Interviewer: What surface does this minibinder cover on its target, a MarR family DNA-binding transcriptional regulator from Bacillota?

The target sequence is MSKMISEKQEAINQVCEFIDDIYYQYASSFGITDTELSILYALSEHDGEYLQSDICREWSYSLQTIHTTIKNMEKRGLIELICKAGNKKNKYIHLTAAGKKLVDSIMIPLITAEEEALGMLSAEEQDILLPILQKYANALKESIGKIERNPL

The starting binder is SRRRREVRRLFRRAFRFYFRLFRLIRVIMRAQGISPSSPEYRAFRREMRELRQAIWEAKEALLRRLS

Designer: Its two helices cover a mostly helical surface that mixes acidic and hydrophobic patches. All the structures and outcomes here are computed, not measured. Mutations are always in the binder, and the residues they contact belong to the target.

Interviewer: What comes of F19R and R20V? F19 rests on target W59, while R20 contacts C16 and salt-bridges D20.

Designer: A large predicted gain, making this the working design. R19 takes over the D20 bridge, keeps W59 and hydrogen-bonds to S60, while V20 meets C16 and I19. Together they seem to match charge and hydrophobicity better to the surface.

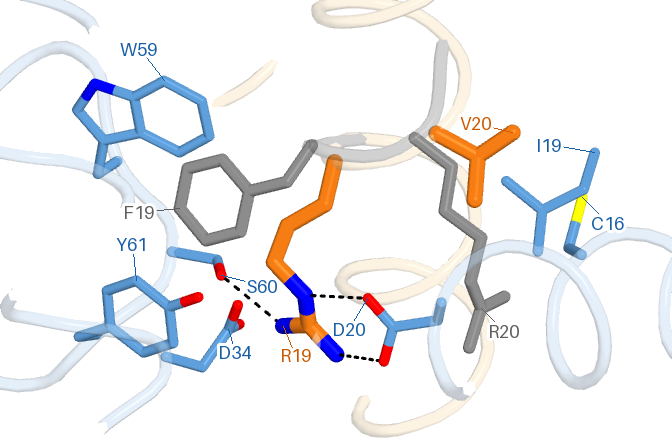
F19R and R20V, with old side chains gray, new ones orange, and target residues including C16, D20 and W59 blue. Here and below, any dashes link polar atoms that lie close in one sampled model; only those that persist from model to model count as bonds in the text.

Interviewer: And R49Y with L51F? R49 pairs with E58 beside R57, and L51 lies against L140 and K141.

Designer: That is a predicted loss. F51 keeps both neighbors, but Y49 touches only R57. The missing salt bridge may be responsible, or the added bulk at 51.

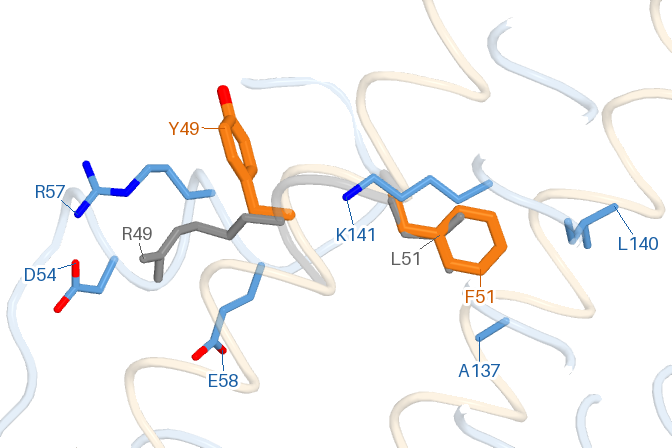
L51F and R49Y near target R57, E58, L140 and K141.

Interviewer: Suppose that leucine changes through L51K, alongside R65H. R65 hydrogen-bonds to the backbone of I147 and N150.

Designer: Again the prediction is a loss. K51 bonds to N138 but leaves L140, and H65 loses both backbone bonds. One new polar contact apparently cannot compensate.

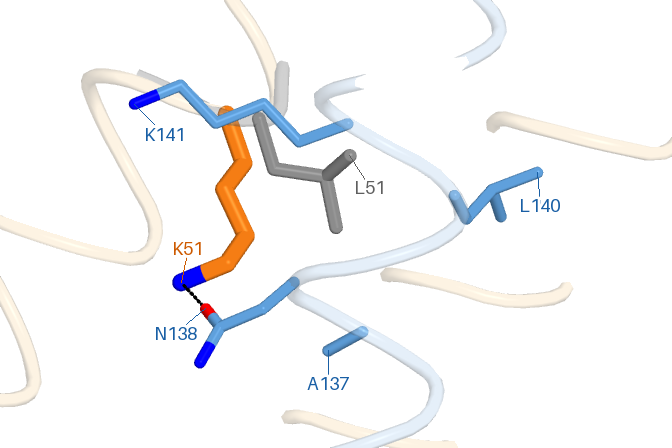
L51K with target A137, N138, L140 and K141.

Interviewer: What about F17I and R52G? F17 touches I12, C16, Y136 and L140; R52 contacts E58 and the W59 backbone.

Designer: They bring a predicted gain, and both are kept. I17 retains only C16, and G52 has no stable contact, so the direct contacts don't explain it. Smaller residues may let the binder settle differently, since its L21 now reaches target Y136.

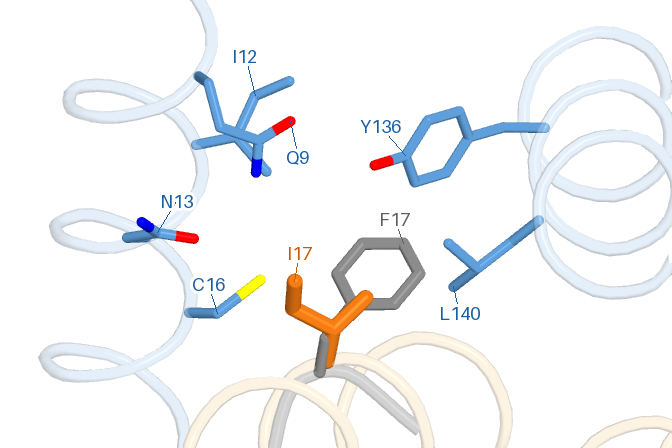
F17I among target I12, C16, Y136 and L140.

Interviewer: Take R23N, I25M and R30W. R23 bridges D20 and D34, I25 touches L130, L133 and Q134, and R30 bridges E114 and E115.

Designer: The result is a predicted loss. M25 keeps the same neighbors, N23 retains Y23, and W30 hydrogen-bonds to E115. Losing the arginines' salt bridges is the likeliest cost.

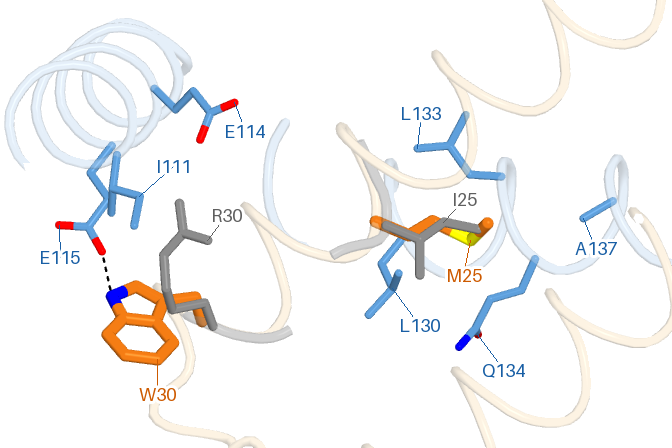
I25M and R30W beside target E114, E115, L130 and L133.

Interviewer: How do I17F and V27L fare? I17 touches C16, and V27 sits against E114 and L118.

Designer: They produce a large predicted loss. F17 regains its former contacts and L27 adds E115, so more contact is not necessarily better. Extra bulk at either position may disturb how the first helix sits.

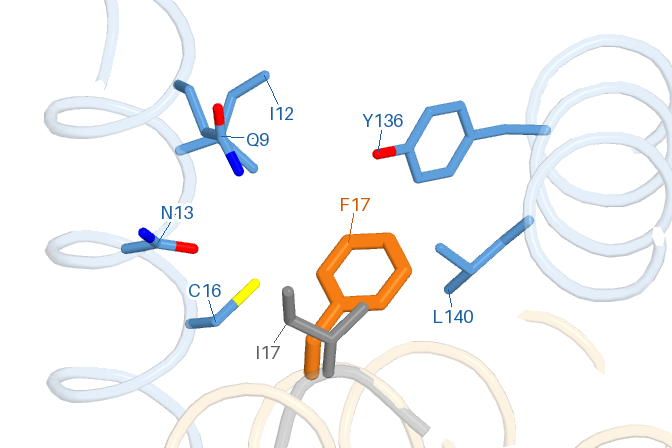
I17F among target I12, C16, Y136 and L140.

Interviewer: Consider V20F, R23E and A58E. V20 touches C16 and I19, R23 pairs with the aspartates, and A58 meets I147.

Designer: Here too the predicted loss is large. F20 keeps its neighbors and the glutamate at 58 pairs with R149, but E23 faces target D20. Charge repulsion is plausible, perhaps compounded by crowding at 20.

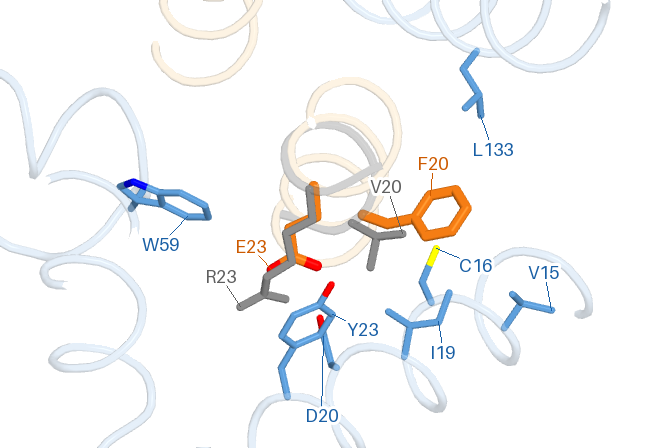
R23E and V20F near target C16, I19, D20 and Y23.

Interviewer: What happens with Y41D and L51E? The binder's Y41 hydrogen-bonds to E45, and L51 touches A137, L140 and K141.

Designer: A loss is predicted. D41 only grazes H46, and E51 keeps just K141. The acids probably give up useful packing along with the hydrogen bond.

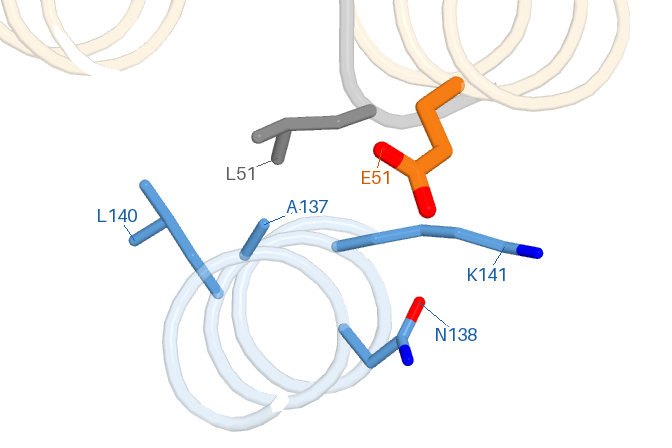
L51E beside target A137, L140 and K141.

Interviewer: And R23M, R30E and E50Q? Both arginines pair with target acids, while E50 pairs with K141.

Designer: This design shows a predicted loss. M23 lies against Y23 and W59, Q50 hydrogen-bonds to K141, and E30 sits near the like-charged E45. All three positions surrender salt bridges, suggesting poorer charge matching.

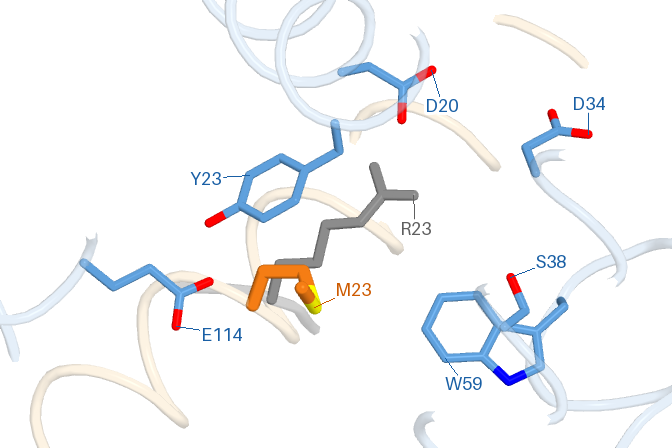
R23M with target D20, Y23, D34 and W59.

Interviewer: What of L21Y and R26L? L21 nestles against L133, Y136 and A137, and R26 against target Y41.

Designer: They amount to a predicted loss. Y21 trades A137 for C16, and L26 stays on Y41. Binder R19 also loses its D20 bridge, so the larger ring may be displacing the helix.

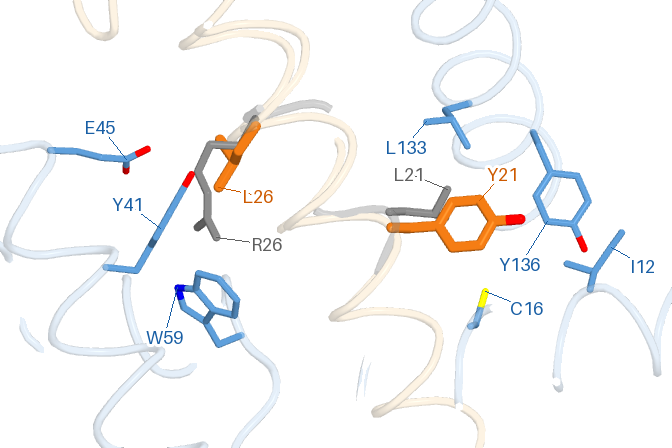
L21Y and R26L near target C16, Y41, L133 and Y136.

Interviewer: I55 touches I144, and A58 touches I147. What do I55Q and A58Q do?

Designer: They give a predicted loss, although both contacts persist. Polar amides are probably poor partners for these hydrophobic isoleucines.

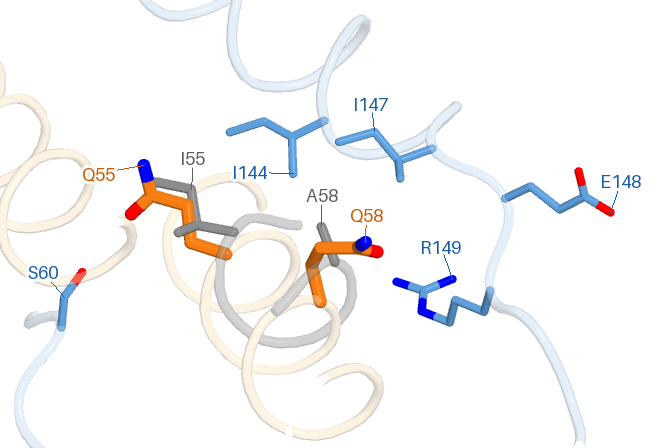
A58Q and I55Q beside target I144 and I147.

Interviewer: How about R23F and A58Y, replacing the arginine at D20 and D34 and the alanine at I147?

Designer: The pair registers a predicted loss. F23 rests on Y23 and Y58 on I147. Aromatic packing seems not to replace the salt bridges, though the bulky tyrosine could also contribute.

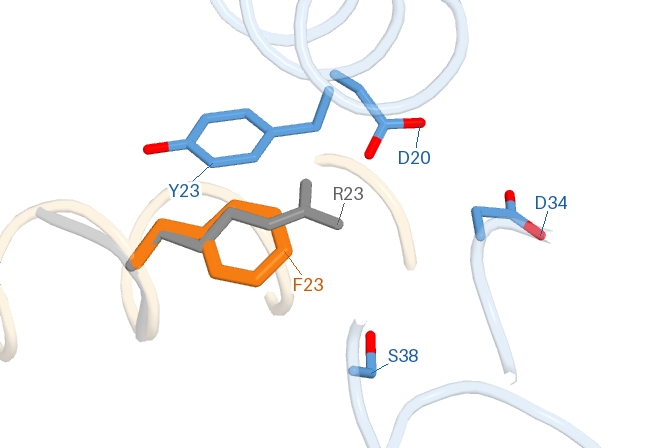
R23F with target D20, Y23, D34 and S38.

Interviewer: Take A31V, P36D and R65M. A31 grazes L118, the loop residue P36 touches E45, and R65 now rests on P151.

Designer: The prediction is essentially unchanged, so the working design stays. V31 contacts E115 and L118, M65 adds L152, and D36 hardly reaches E45. These positions may be tolerant, or their effects may cancel.

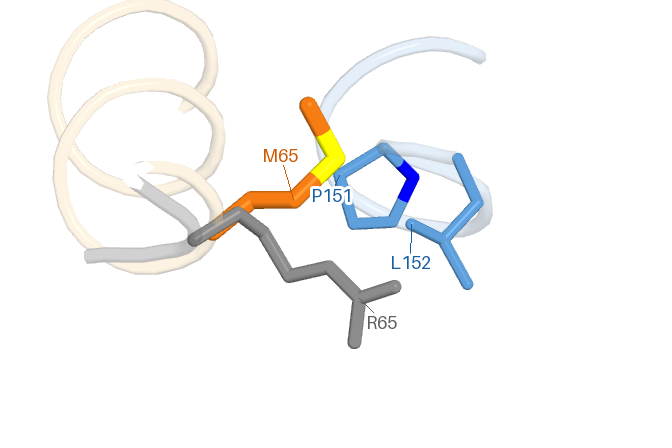
R65M beside target P151 and L152.

Interviewer: What follows from M29E and L51V? M29 lies on L130, and L51 on A137, L140 and K141.

Designer: A predicted loss. E29 puts a charge against L130, and the shorter V51 misses L140. Either could weaken hydrophobic packing.

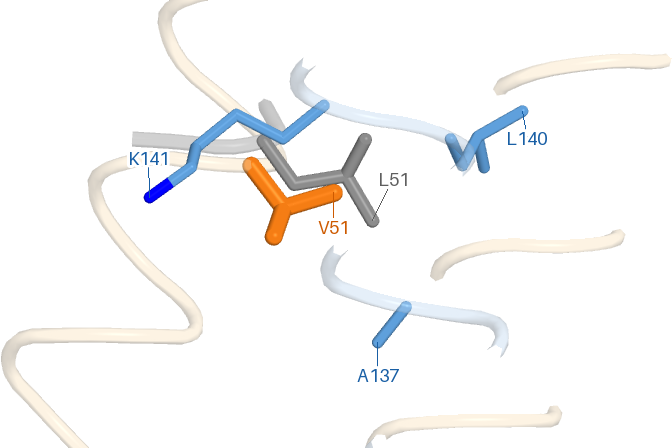
L51V near target A137, L140 and K141.

Interviewer: And R45M with R65L? R45 hydrogen-bonds to H46 and Y50 and bridges E58, while R65 touches P151.

Designer: They come out about level in the prediction and are not kept. M45 rests on E58, and L65 on P151 and L152. The polar network around R45 may matter less than its appearance suggests.

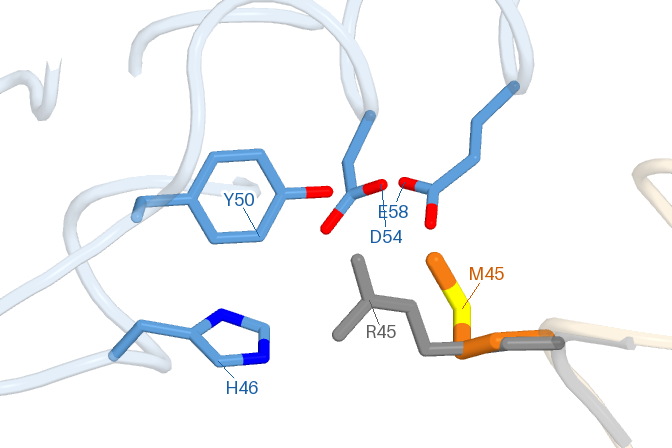
R45M among target H46, Y50, D54 and E58.

Interviewer: F15 rests on S60, and E50 pairs with K141. How do F15Y and E50D compare?

Designer: Neither gain nor loss is predicted, and the working design stands. Y15 keeps S60, while the shorter D50 scarcely reaches K141, suggesting that this salt bridge is dispensable.

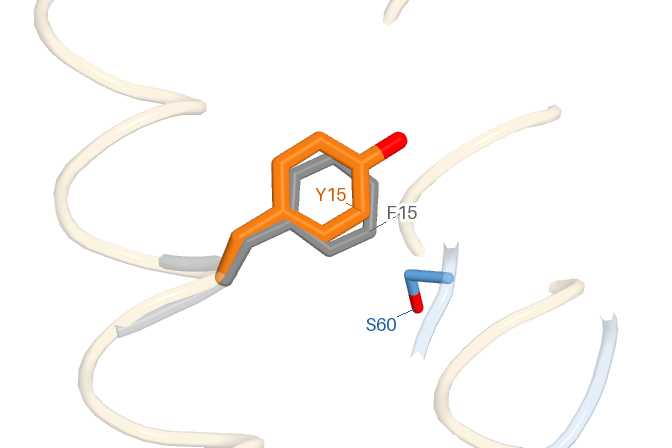
F15Y beside target S60.

Interviewer: What about R26W and R30L? Both arginines contact target Y41, and R30 also touches I111 and bridges E114 and E115.

Designer: The outcome is a predicted loss. W26 adds I111 and a hydrogen bond to E45, but L30 keeps only I111. Removing the positive charge beside the glutamates is a likely cause.

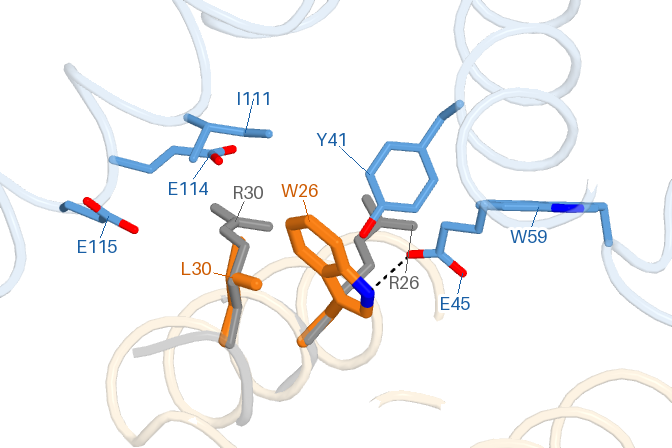
R26W and R30L near target Y41, E45, I111, E114 and E115.

Interviewer: Consider Y18Q, I28L and E57R. Y18 touches S60 and bonds to the E58 backbone, I28 meets L118, L129 and L130, and E57 lies near E148.

Designer: These yield a predicted gain and join the working design. Q18 keeps the backbone bond and adds a hydrogen bond to S60, L28 keeps the same leucines, and binder R57 rests against E148. Relieved repulsion and better hydrogen bonding may both help, but no mutation is isolated.

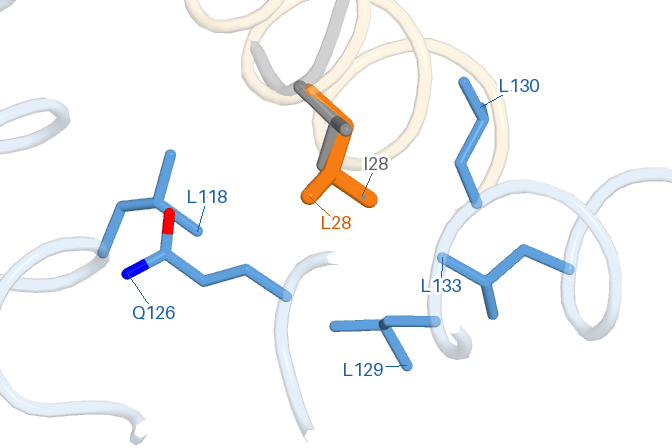
I28L among target L118, L129 and L130.

Interviewer: Which design is best overall?

Designer: That one, carrying F17I, Y18Q, F19R, R20V, I28L, R52G and E57R. It is a large predicted gain over the start, with a confidently modelled interface.

Its sequence is SRRRREVRRLFRRAFRIQRVLFRLIRVLMRAQGISPSSPEYRAFRREMRELGQAIWRAKEALLRRLS

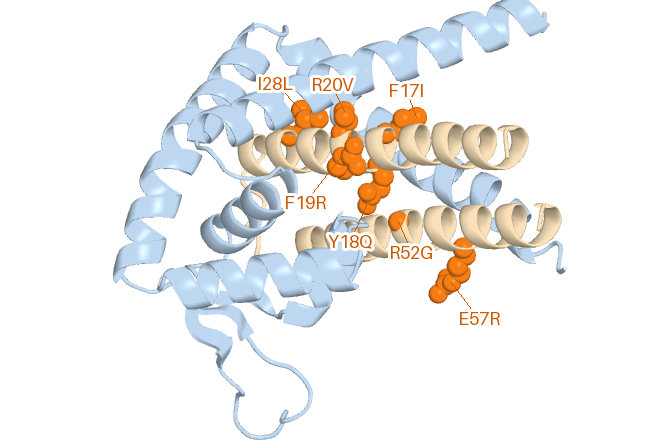
The whole final complex, with the target pale blue, the binder pale orange, and side chains that differ from the start as orange spheres.

Interviewer: So what does this target want from a binder?

Designer: The predictions favor a first helix with arginines at 19 and 23 facing target D20, and another at 30 facing E114 and E115. Around them they favor moderately sized aliphatic residues: 17 and 20 against C16, and 21, 25, 27 and 28 against the leucine-rich patch. Glutamine suits 18, beside S60. On the second helix they favor leucine at 51, isoleucine at 55 and alanine at 58, along target L140, I144 and I147, with arginine rather than glutamate at 57.

Positions 15, 45, 50 and 65 appear more tolerant. The predictions discourage replacing the arginines at 23 and 30, adding aromatic bulk at 17, 20 or 21, and putting polar groups on the hydrophobic contacts. Because the mutations come in groups, each preference remains an inference.